Nanobody substitutions against an integrase family protein

The target is an integrase family protein from Gammaproteobacteria, and the sequence used here may be a single domain of it.

Target sequence: MAKSAYPTGVENHGGTLRIWFIYKGSRVRESLGVPDTPKNRKVAGELRASVCFSIKTGSFNYAAQFPDSPNLKRFGMESKEITVLELAE

Starting nanobody (VHH) sequence: EVQLVESGGGLVQAGGSLRLSCAASGFTSSDYSMGWYRQAPGKQRVVVASISRRGKSNYPDSVKGRFTISRDNAKNTVYLQMNSLKPEDTAVYYCAKGFGNIAYFAHWGQGTQVTVSS

The two are predicted to dock like this:
């Protein structure tokens, strides 16, 4: 059961929202840099669902979605050629 | 309260330049990724530029080297410098606010028309 008012995979970490999801068999966490409000929890849940769907369909571009993420180094994706071609609608 | 107002569009001849501005209000734009989309009639919206909180810029190959996104945090304003314009750049251009430091764009301005004639 999720905490009341937290969508799946959305959590508060140090006063701001963070999401977690499975990527290439490992749990990863991404800080969102937004305050913990009900509106932001909803958007974070939508983002997390979009990310999970893109991973399942093979269309996920990690560096484009999370351009400032420290996980880019972890996955060997440190490049200044980050492309943002997401159609978020 | 979040508002994005695009300006600077117009009619320009091929090879020309335009600078688009996006005045943000209701939030501090430097706390977010910001971006520009365009949409031509009958086509899907496509991202043509983004800039992260840390200043990393991204462009698709179709505009790389011709378009430059920048921000002026003191004015809460984001810019798109468009050089070497081509007729295929004709579209409505939209400013978009990211979700925190993530390139996930859930809010749009009203757009500004750019028309490039041959």
């Amino acid at each position: 059961m999720a905490k009341s008012a937290y969508p799946t995979g959305v959590e508060n970490h140090g006063g701001t929202l963070r999401i977690w999801f499975i990527y290439k068999g490992s749990r990863v966490r991404e800080s969102l840099g937004v305050p913990d409000t009900p509106k932001n929890r909803k958007v974070a849940g939508e983002l997390r669902a979009s990310v999970c769907f893109s991973i399942k369909t093979g269309s996920f571009n990690y560096a484009a979605q999370f351009p400032d993420s420290p996980n880019l180094k972890r996955f060997g994706m440190e490049s200044k050629e980050i492309t943002v071609l997401e159609l978020a609608e | 309260e979040v508002q994005l107002v695009e300006s600077g569009g117009g009619l320009v001849q091929a090879g020309g330049s335009l600078r688009l501005s996006c005045a943000a209000s209701g939030f501090t734009s430097s706390d977010y990724s910001m971006g520009w989309y365009r949409q031509a009639p009958g086509k899907q919206r496509v991202v043509v530029a983004s800039i992260s909180r840390r200043g990393k810029s991204n462009y698709p190959d179709s505009v790389k080297g011709r378009f430059t996104i920048s921000r002026d945090n003191a004015k809460n304003t984001v810019y798109l410098q468009m050089n070497s314009l081509k007729p295929e750049d004709t579209a409505v251009y939209y400013c978009a606010k990211g979700f925190g430091n993530i390139a996930y764009f859930a809010h749009w301005g009203q757009g500004t028309q750019v028309t490039v004639s041959s």

The site on the target combines helical residues, including Asn40, Val43, Ala44, Leu47 and Gln65, with loop residues such as Leu32, Val34, Phe66, Pro67 and Asp68. In the starting design, the binder's CDR2 loop lies against target Pro67 and Asp68, while its CDR3 loop covers the largely hydrophobic remainder. Numbering runs sequentially along each chain and follows no antibody scheme.

All structures here, and all judgments of whether a substitution helps, harms or preserves binding, are computed rather than measured. Each round alters the baseline, meaning the best binder so far, and is compared with it.

1. Q: What does S52R, in CDR2, do to the starting design? A: Predicted affinity falls steeply. Binder Ser52 rests against target Pro67 and hydrogen-bonds to target Asp68, whereas the arginine variant cannot be placed reliably. Arginine might seem a natural partner for aspartate, but it probably cannot fit its long side chain and broad tip at such close range.

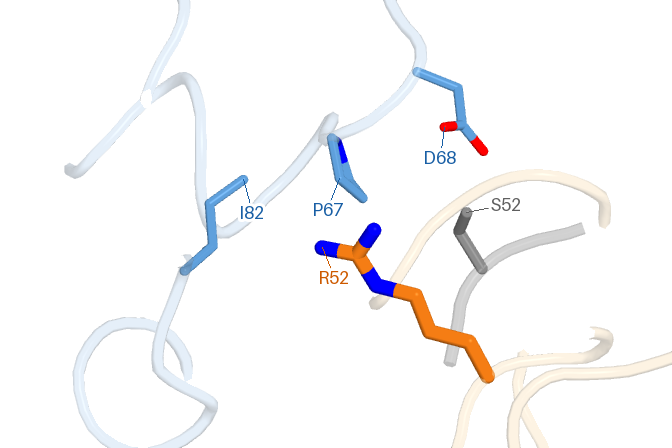
S52R near target Pro67, Asp68 and Ile82, with the old side chain gray, the new one orange and target residues blue. Each close-up shows one of several predicted models, with close polar atoms joined by dashes; the discussion ignores those that don't recur across predictions.

2. Q: How does S52M+N58V, both in CDR2, compare? A: It scores about level with the baseline, which stays. Binder Met52 lies against target Pro67 and Asp68 without serine's hydrogen bond. The pose shifts, and binder position 58 trades target Ile82 for Ala64 and Pro67. New nonpolar contact may offset the lost bond, though the two substitutions cannot be weighed separately.

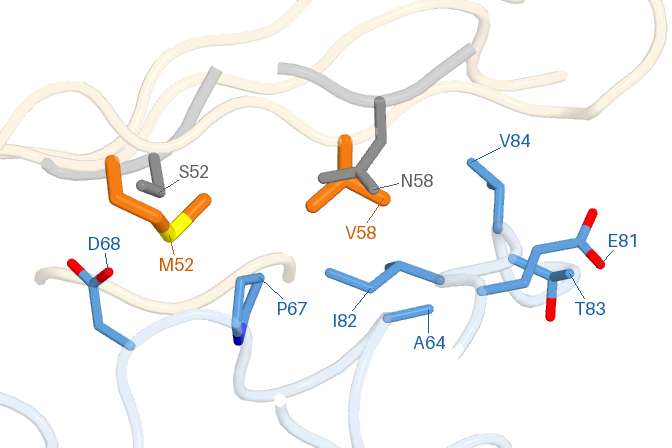
S52M+N58V with target residues including Ala64, Pro67, Asp68 and Ile82.

3. Q: What follows from R53L+N101G, in CDR2 and CDR3 respectively? A: Predicted affinity rises, and the pair enters the baseline. Binder Arg53 only grazes target Asp68, while Leu53 bonds to it through the backbone. Binder Gly101 gives up asparagine's backbone hydrogen bond with target Leu32 and just brushes Leu32 and Pro67. With one bond gained and another lost, the contacts do not show which substitution helps.

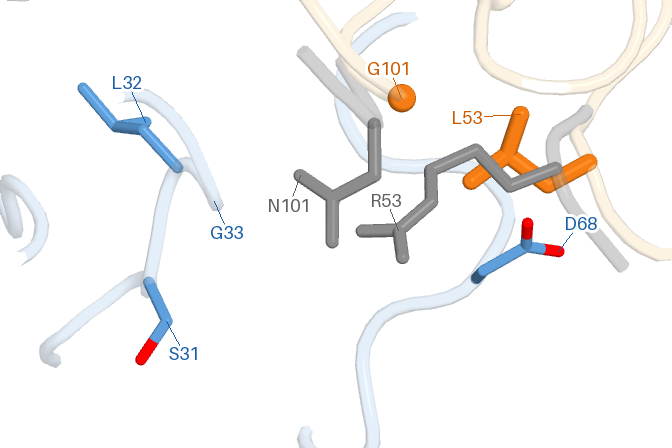
R53L+N101G with target Ser31, Leu32, Gly33 and Asp68.

4. Q: How does the CDR2 pair S52R+S57V fare? A: It scores far below the baseline. Binder Ser57 has no lasting contact to lose, but Ser52 engages target Pro67 and Asp68, and the variant has no dependable pose. Arg52 is the likelier cause, given its effect alone in round 1.

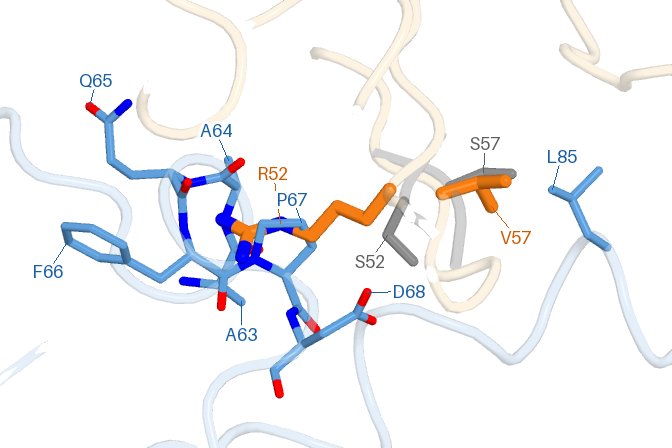
S52R+S57V laid onto the earlier pose, near target Ala63 through Asp68.

5. Q: What happens with S52W+L53R? A: The pair is computed to be strongly unfavorable. Binder Ser52 and the Leu53 backbone both bond to target Asp68, and no convincing complex emerges once they are replaced. The starting design accommodates Arg53, so suspicion falls mainly on the large, rigid tryptophan.

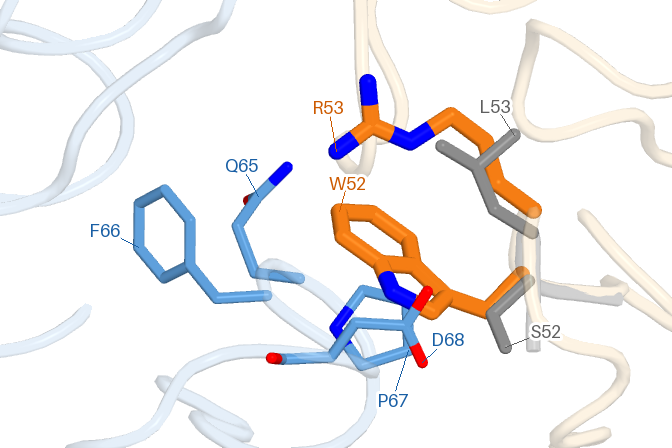
S52W+L53R laid onto the earlier pose, near target Gln65 through Asp68.

6. Q: What is the effect of S57T+Y104N, spanning CDR2 and CDR3? A: Predicted affinity falls. Binder Tyr104 spreads over target Val43, Glu46 and Leu47, whereas Asn104 scarcely reaches Val43; binder position 57 has no regular partner either way. In the shifted pose, binder Asn58 gains a bond to the target Ala63 backbone, but binder Arg54 loses its backbone bond to target Asp68, and binder Ile102 leaves target Leu47. Removing the aromatic ring from the helix is the likely cost.

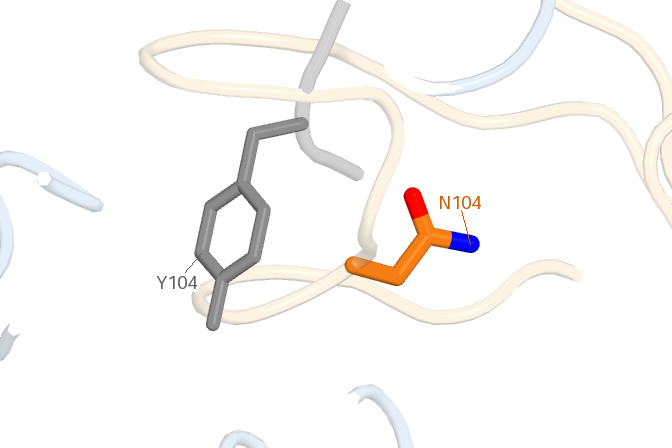
Y104N, with the earlier binder laid onto the new pose.

7. Q: Where does L53D+Y104W stand? A: It scores far below the baseline. Binder Leu53 bonds to target Asp68 and binder Tyr104 covers the helix, but the variant's placement is too uncertain to assign contacts. Aspartate could repel target Asp68, tryptophan could be too wide for tyrosine's place, or both.

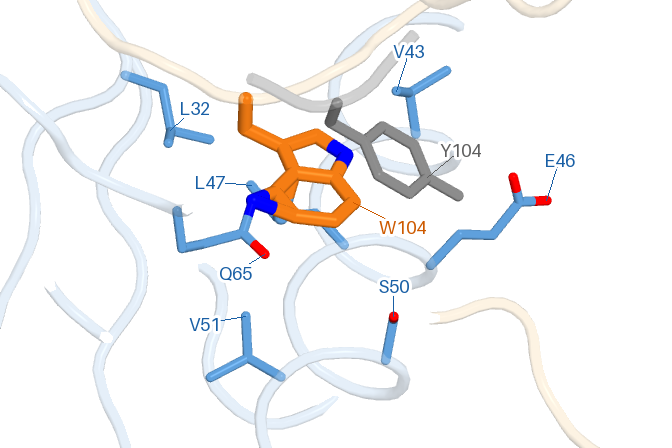
Y104W with target residues including Val43, Glu46 and Leu47.

8. Q: What does S52H do on its own? A: It brings a large fall in predicted affinity. The binder loses the hydroxyl that bonds to target Asp68 and finds no reliable pose. Histidine can also form hydrogen bonds, so the difficulty is probably shape: its ring may not adapt beside target Pro67 as the slender methionine of round 2 does.

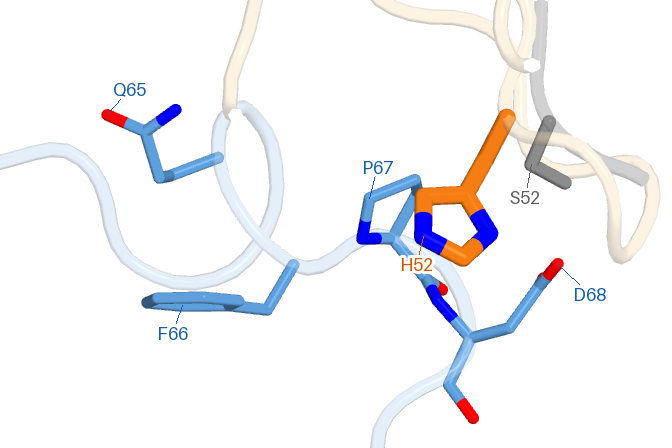
S52H laid onto the earlier pose, near target Gln65 through Asp68.

9. Q: How does the design respond to S57H+I102L? A: The pair is computed to be unfavorable. Binder Ile102, in CDR3, touches target Leu32, Leu47 and Phe66, while Leu102 keeps only Leu32 and binder His57 stays unengaged. The pose shifts, bringing binder framework residues Tyr37, Gln44 and Arg45 onto the target but breaking the bonds from binder Ser52 and Arg54 to target Asp68. Leucine's different branching may fit this patch poorly, although it is not tested alone.

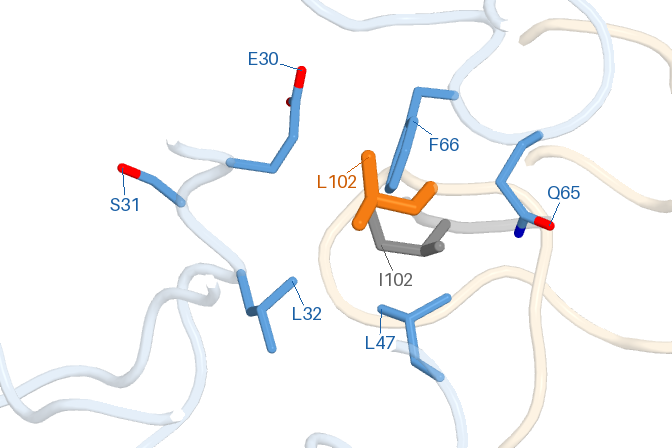
I102L with target residues including Leu32, Leu47 and Phe66.

10. Q: What comes of L53V? A: Predicted affinity is essentially unchanged, and the baseline keeps leucine. Binder Val53 makes the same backbone hydrogen bond to target Asp68. Because the main chain supplies that contact, shortening the aliphatic side chain plausibly matters little.

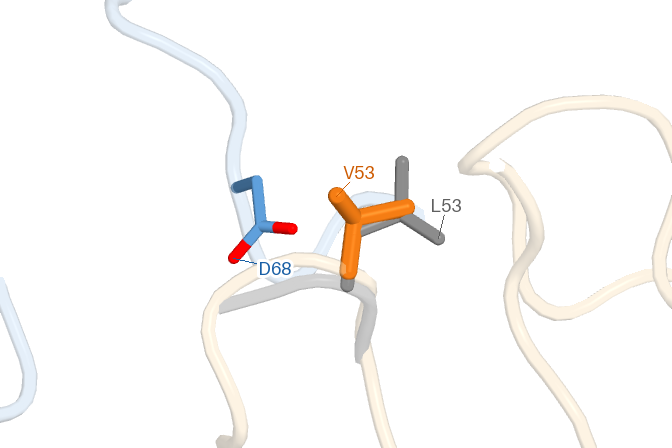
L53V beside target Asp68.

11. Q: How does G100H+G101S, in CDR3, compare? A: It scores about the same as the baseline and is not kept. Binder Gly100 brushes target Val34, and binder Gly101 brushes target Leu32 and Pro67. Afterwards, His100 grazes target Leu32 and Ser101 has no consistent contact. The pose is different, so the tie does not show that these side chains fit the original arrangement.

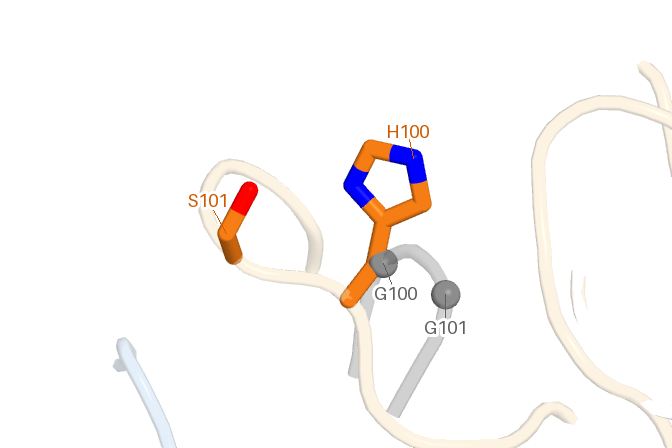
G100H+G101S, with the earlier binder laid onto the new pose.

12. Q: What results from Y59L+F99L? A: Predicted affinity falls sharply. Binder Tyr59, in CDR2, makes no sustained contact, but Phe99, in CDR3, nestles among target Leu32, Val34, Asn40, Val43 and Ala44. The variant yields no trustworthy pose. Leucine may underfill the ring's place, though an indirect effect of Y59L cannot be excluded.

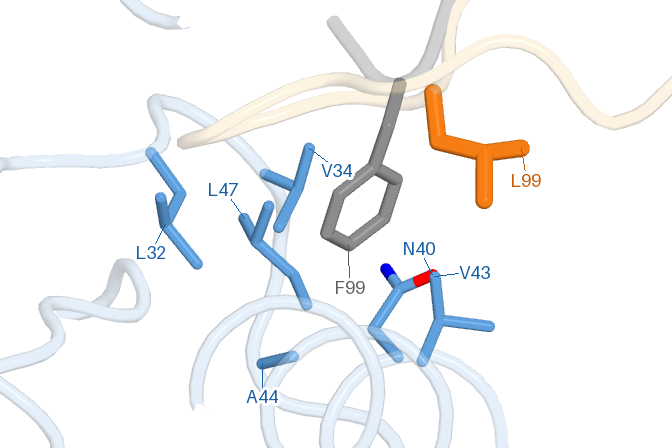
F99L laid onto the earlier pose, near target Leu32, Val34, Asn40, Val43 and Ala44.

13. Q: Where does the CDR2 pair L53I+S57D land? A: It is computed to be roughly neutral, leaving the baseline as it is. Despite a shift in pose, binder Ile53 keeps the backbone bond to target Asp68, and binder Asp57, like serine, has no stable partner. Neither side chain appears central to the interface.

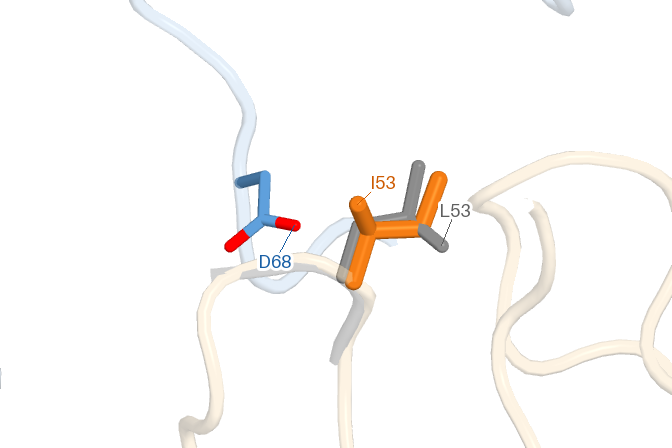
L53I beside target Asp68.

14. Q: What does S52H+G101V do? A: The variant scores far below the baseline. Binder Ser52 bonds to target Asp68 and binder Gly101 lightly meets target Leu32 and Pro67, but with both replaced the complex is not modelled with confidence. S52H alone does similar damage in round 8, so little can be concluded about valine.

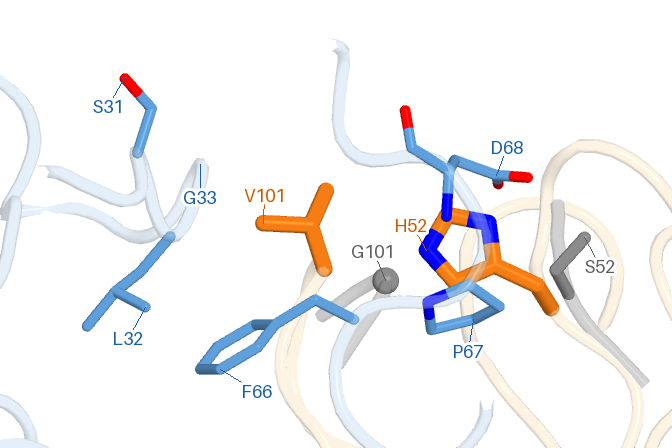
S52H+G101V laid onto the earlier pose, near target Leu32, Pro67 and Asp68.

15. Q: How does I102T, in CDR3, fare? A: It scores above the baseline and is carried forward. Binder Thr102 retains isoleucine's contacts with target Leu47 and Phe66 while letting go of Leu32. Threonine and isoleucine both branch at the beta carbon, which may preserve a fit that leucine misses in round 9. The contacts do not explain why the smaller, more polar residue does better.

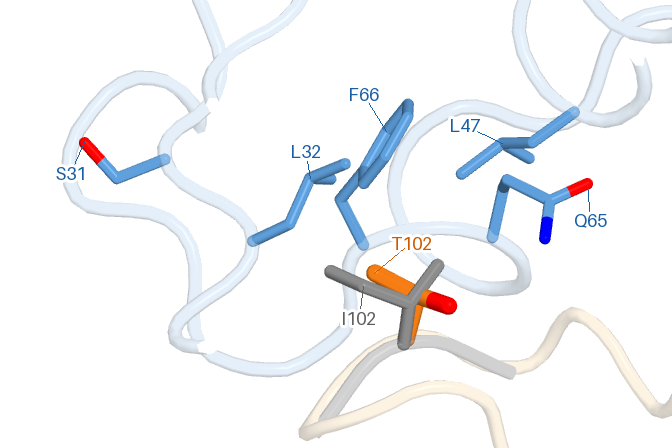
I102T with target residues including Leu32, Leu47, Gln65 and Phe66.

16. Q: What is the effect of S33T+A106L, in CDR1 and CDR3 respectively? A: The pair is computed to be favorable and joins the baseline. Binder position 33 only skims target Pro67 with either side chain. Binder Leu106 reaches target Val43, where alanine has no regular contact, and binder Gly101 gains a backbone-to-backbone bond with target Leu32. Wider hydrophobic coverage of the helix is a plausible reason, but neither substitution is tested alone.

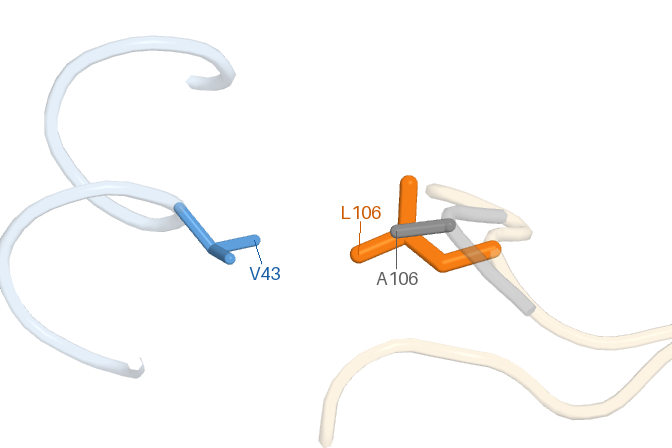
A106L beside target Val43.

17. Q: What happens with F99I? A: Predicted affinity falls a long way. Binder Phe99 contacts target Val34, Asn40, Val43 and Ala44, whereas Ile99 reaches only Val43. The backbone bond between binder Gly101 and target Leu32 also disappears. Hydrophobicity alone seems insufficient here, probably because a short, branched side chain cannot span the surface that a flat ring covers.

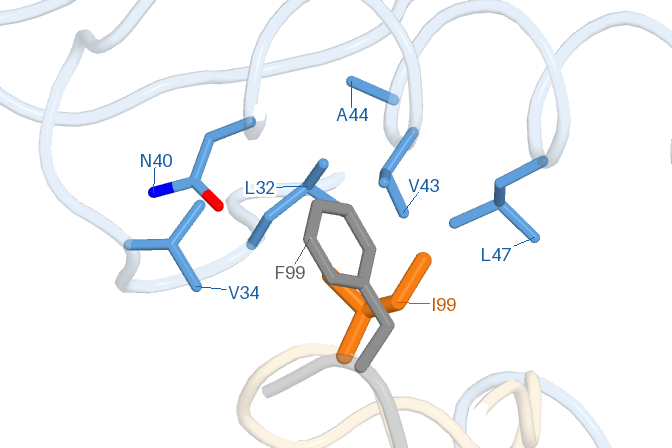
F99I with target Leu32, Val34, Asn40, Val43, Ala44 and Leu47.

18. Q: How does F99Y compare? A: It scores below the baseline. Binder Tyr99 keeps phenylalanine's neighbors and adds a hydrogen bond to the target Asn40 backbone, yet the pose shifts and binder Gly101 loses its bond with target Leu32. Making room for the hydroxyl may displace the loop, costing more than the new bond returns.

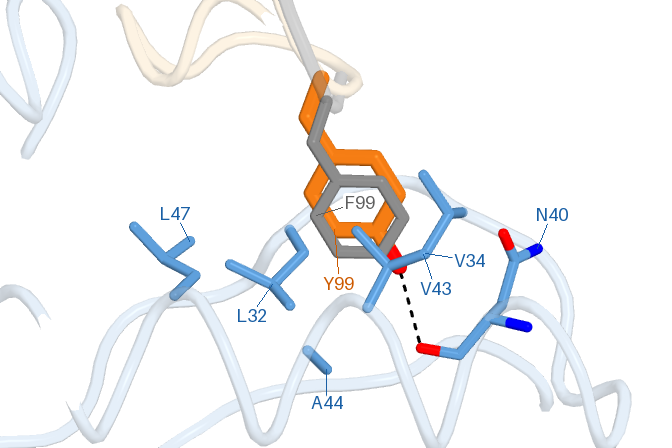
F99Y with target Leu32, Val34, Asn40, Val43, Ala44 and Leu47.

19. Q: What follows from F99M+Y104K? A: The pair is computed to be highly unfavorable. Binder Phe99 and Tyr104 together cover target Val34 and the helix face from Asn40 to Leu47. In the variant's different pose, Met99 holds no steady contact and Lys104 merely grazes target Leu32. Losing both rings probably removes much of the hydrophobic anchoring, though the share of each is unknown.

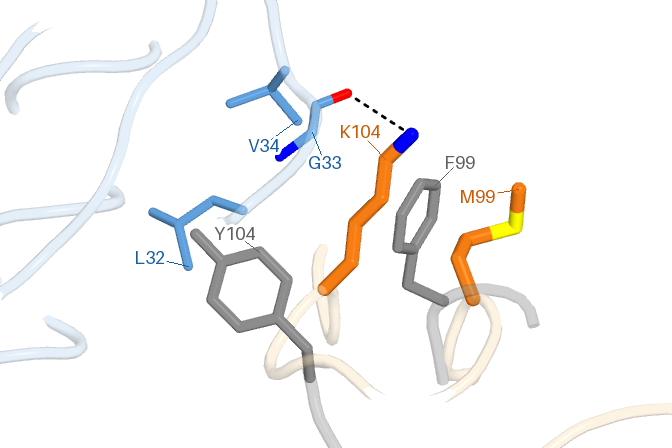
F99M+Y104K near target Leu32, Gly33 and Val34, with the earlier binder laid onto the new pose.

The best design overall is the baseline from round 16, carrying S33T+R53L+N101G+I102T+A106L. It scores far above the starting design, and its interface is predicted with confidence.

Final sequence: EVQLVESGGGLVQAGGSLRLSCAASGFTSSDYTMGWYRQAPGKQRVVVASISLRGKSNYPDSVKGRFTISRDNAKNTVYLQMNSLKPEDTAVYYCAKGFGGTAYFLHWGQGTQVTVSS

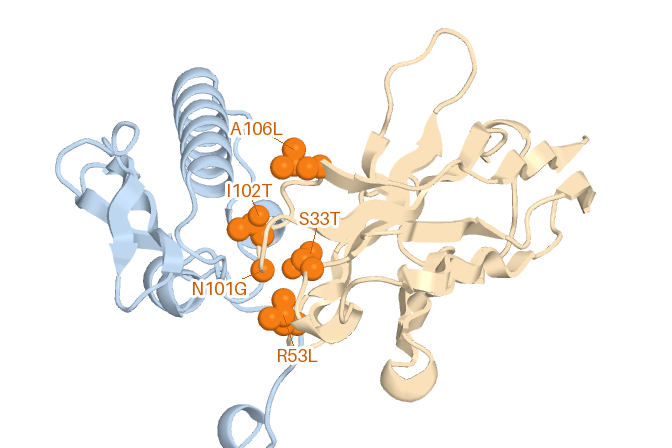
The whole final complex, with the target pale blue, the binder pale orange and side chains that differ from the start as orange spheres.

Against this target, the predictions favor a binder whose CDR3 covers the hydrophobic surface around target Val43 and Leu47. That means phenylalanine at binder position 99, tyrosine at 104 and a beta-branched residue at 102, preferably threonine. Binder Leu106, favored together with Thr33, extends the coverage. Backbone hydrogen bonds from binder Gly101 to target Leu32, and from binder Ala103 to target Gln65, flank this patch.

In CDR2, the predictions favor a close fit to target Pro67 and Asp68. The binder's Ser52 and the backbones of its residues 53 and 54 bond to the aspartate, and binder Lys56 bonds to the proline's backbone. Leucine, valine and isoleucine serve about equally at binder position 53, while position 57 offers no steady contact.

The predictions argue against arginine or histidine at binder position 52, and against isoleucine or even tyrosine at 99. Tryptophan at 52, leucine or methionine at 99, leucine at 102 and the tested replacements of Tyr104 also look best avoided, although that evidence comes only from paired substitutions.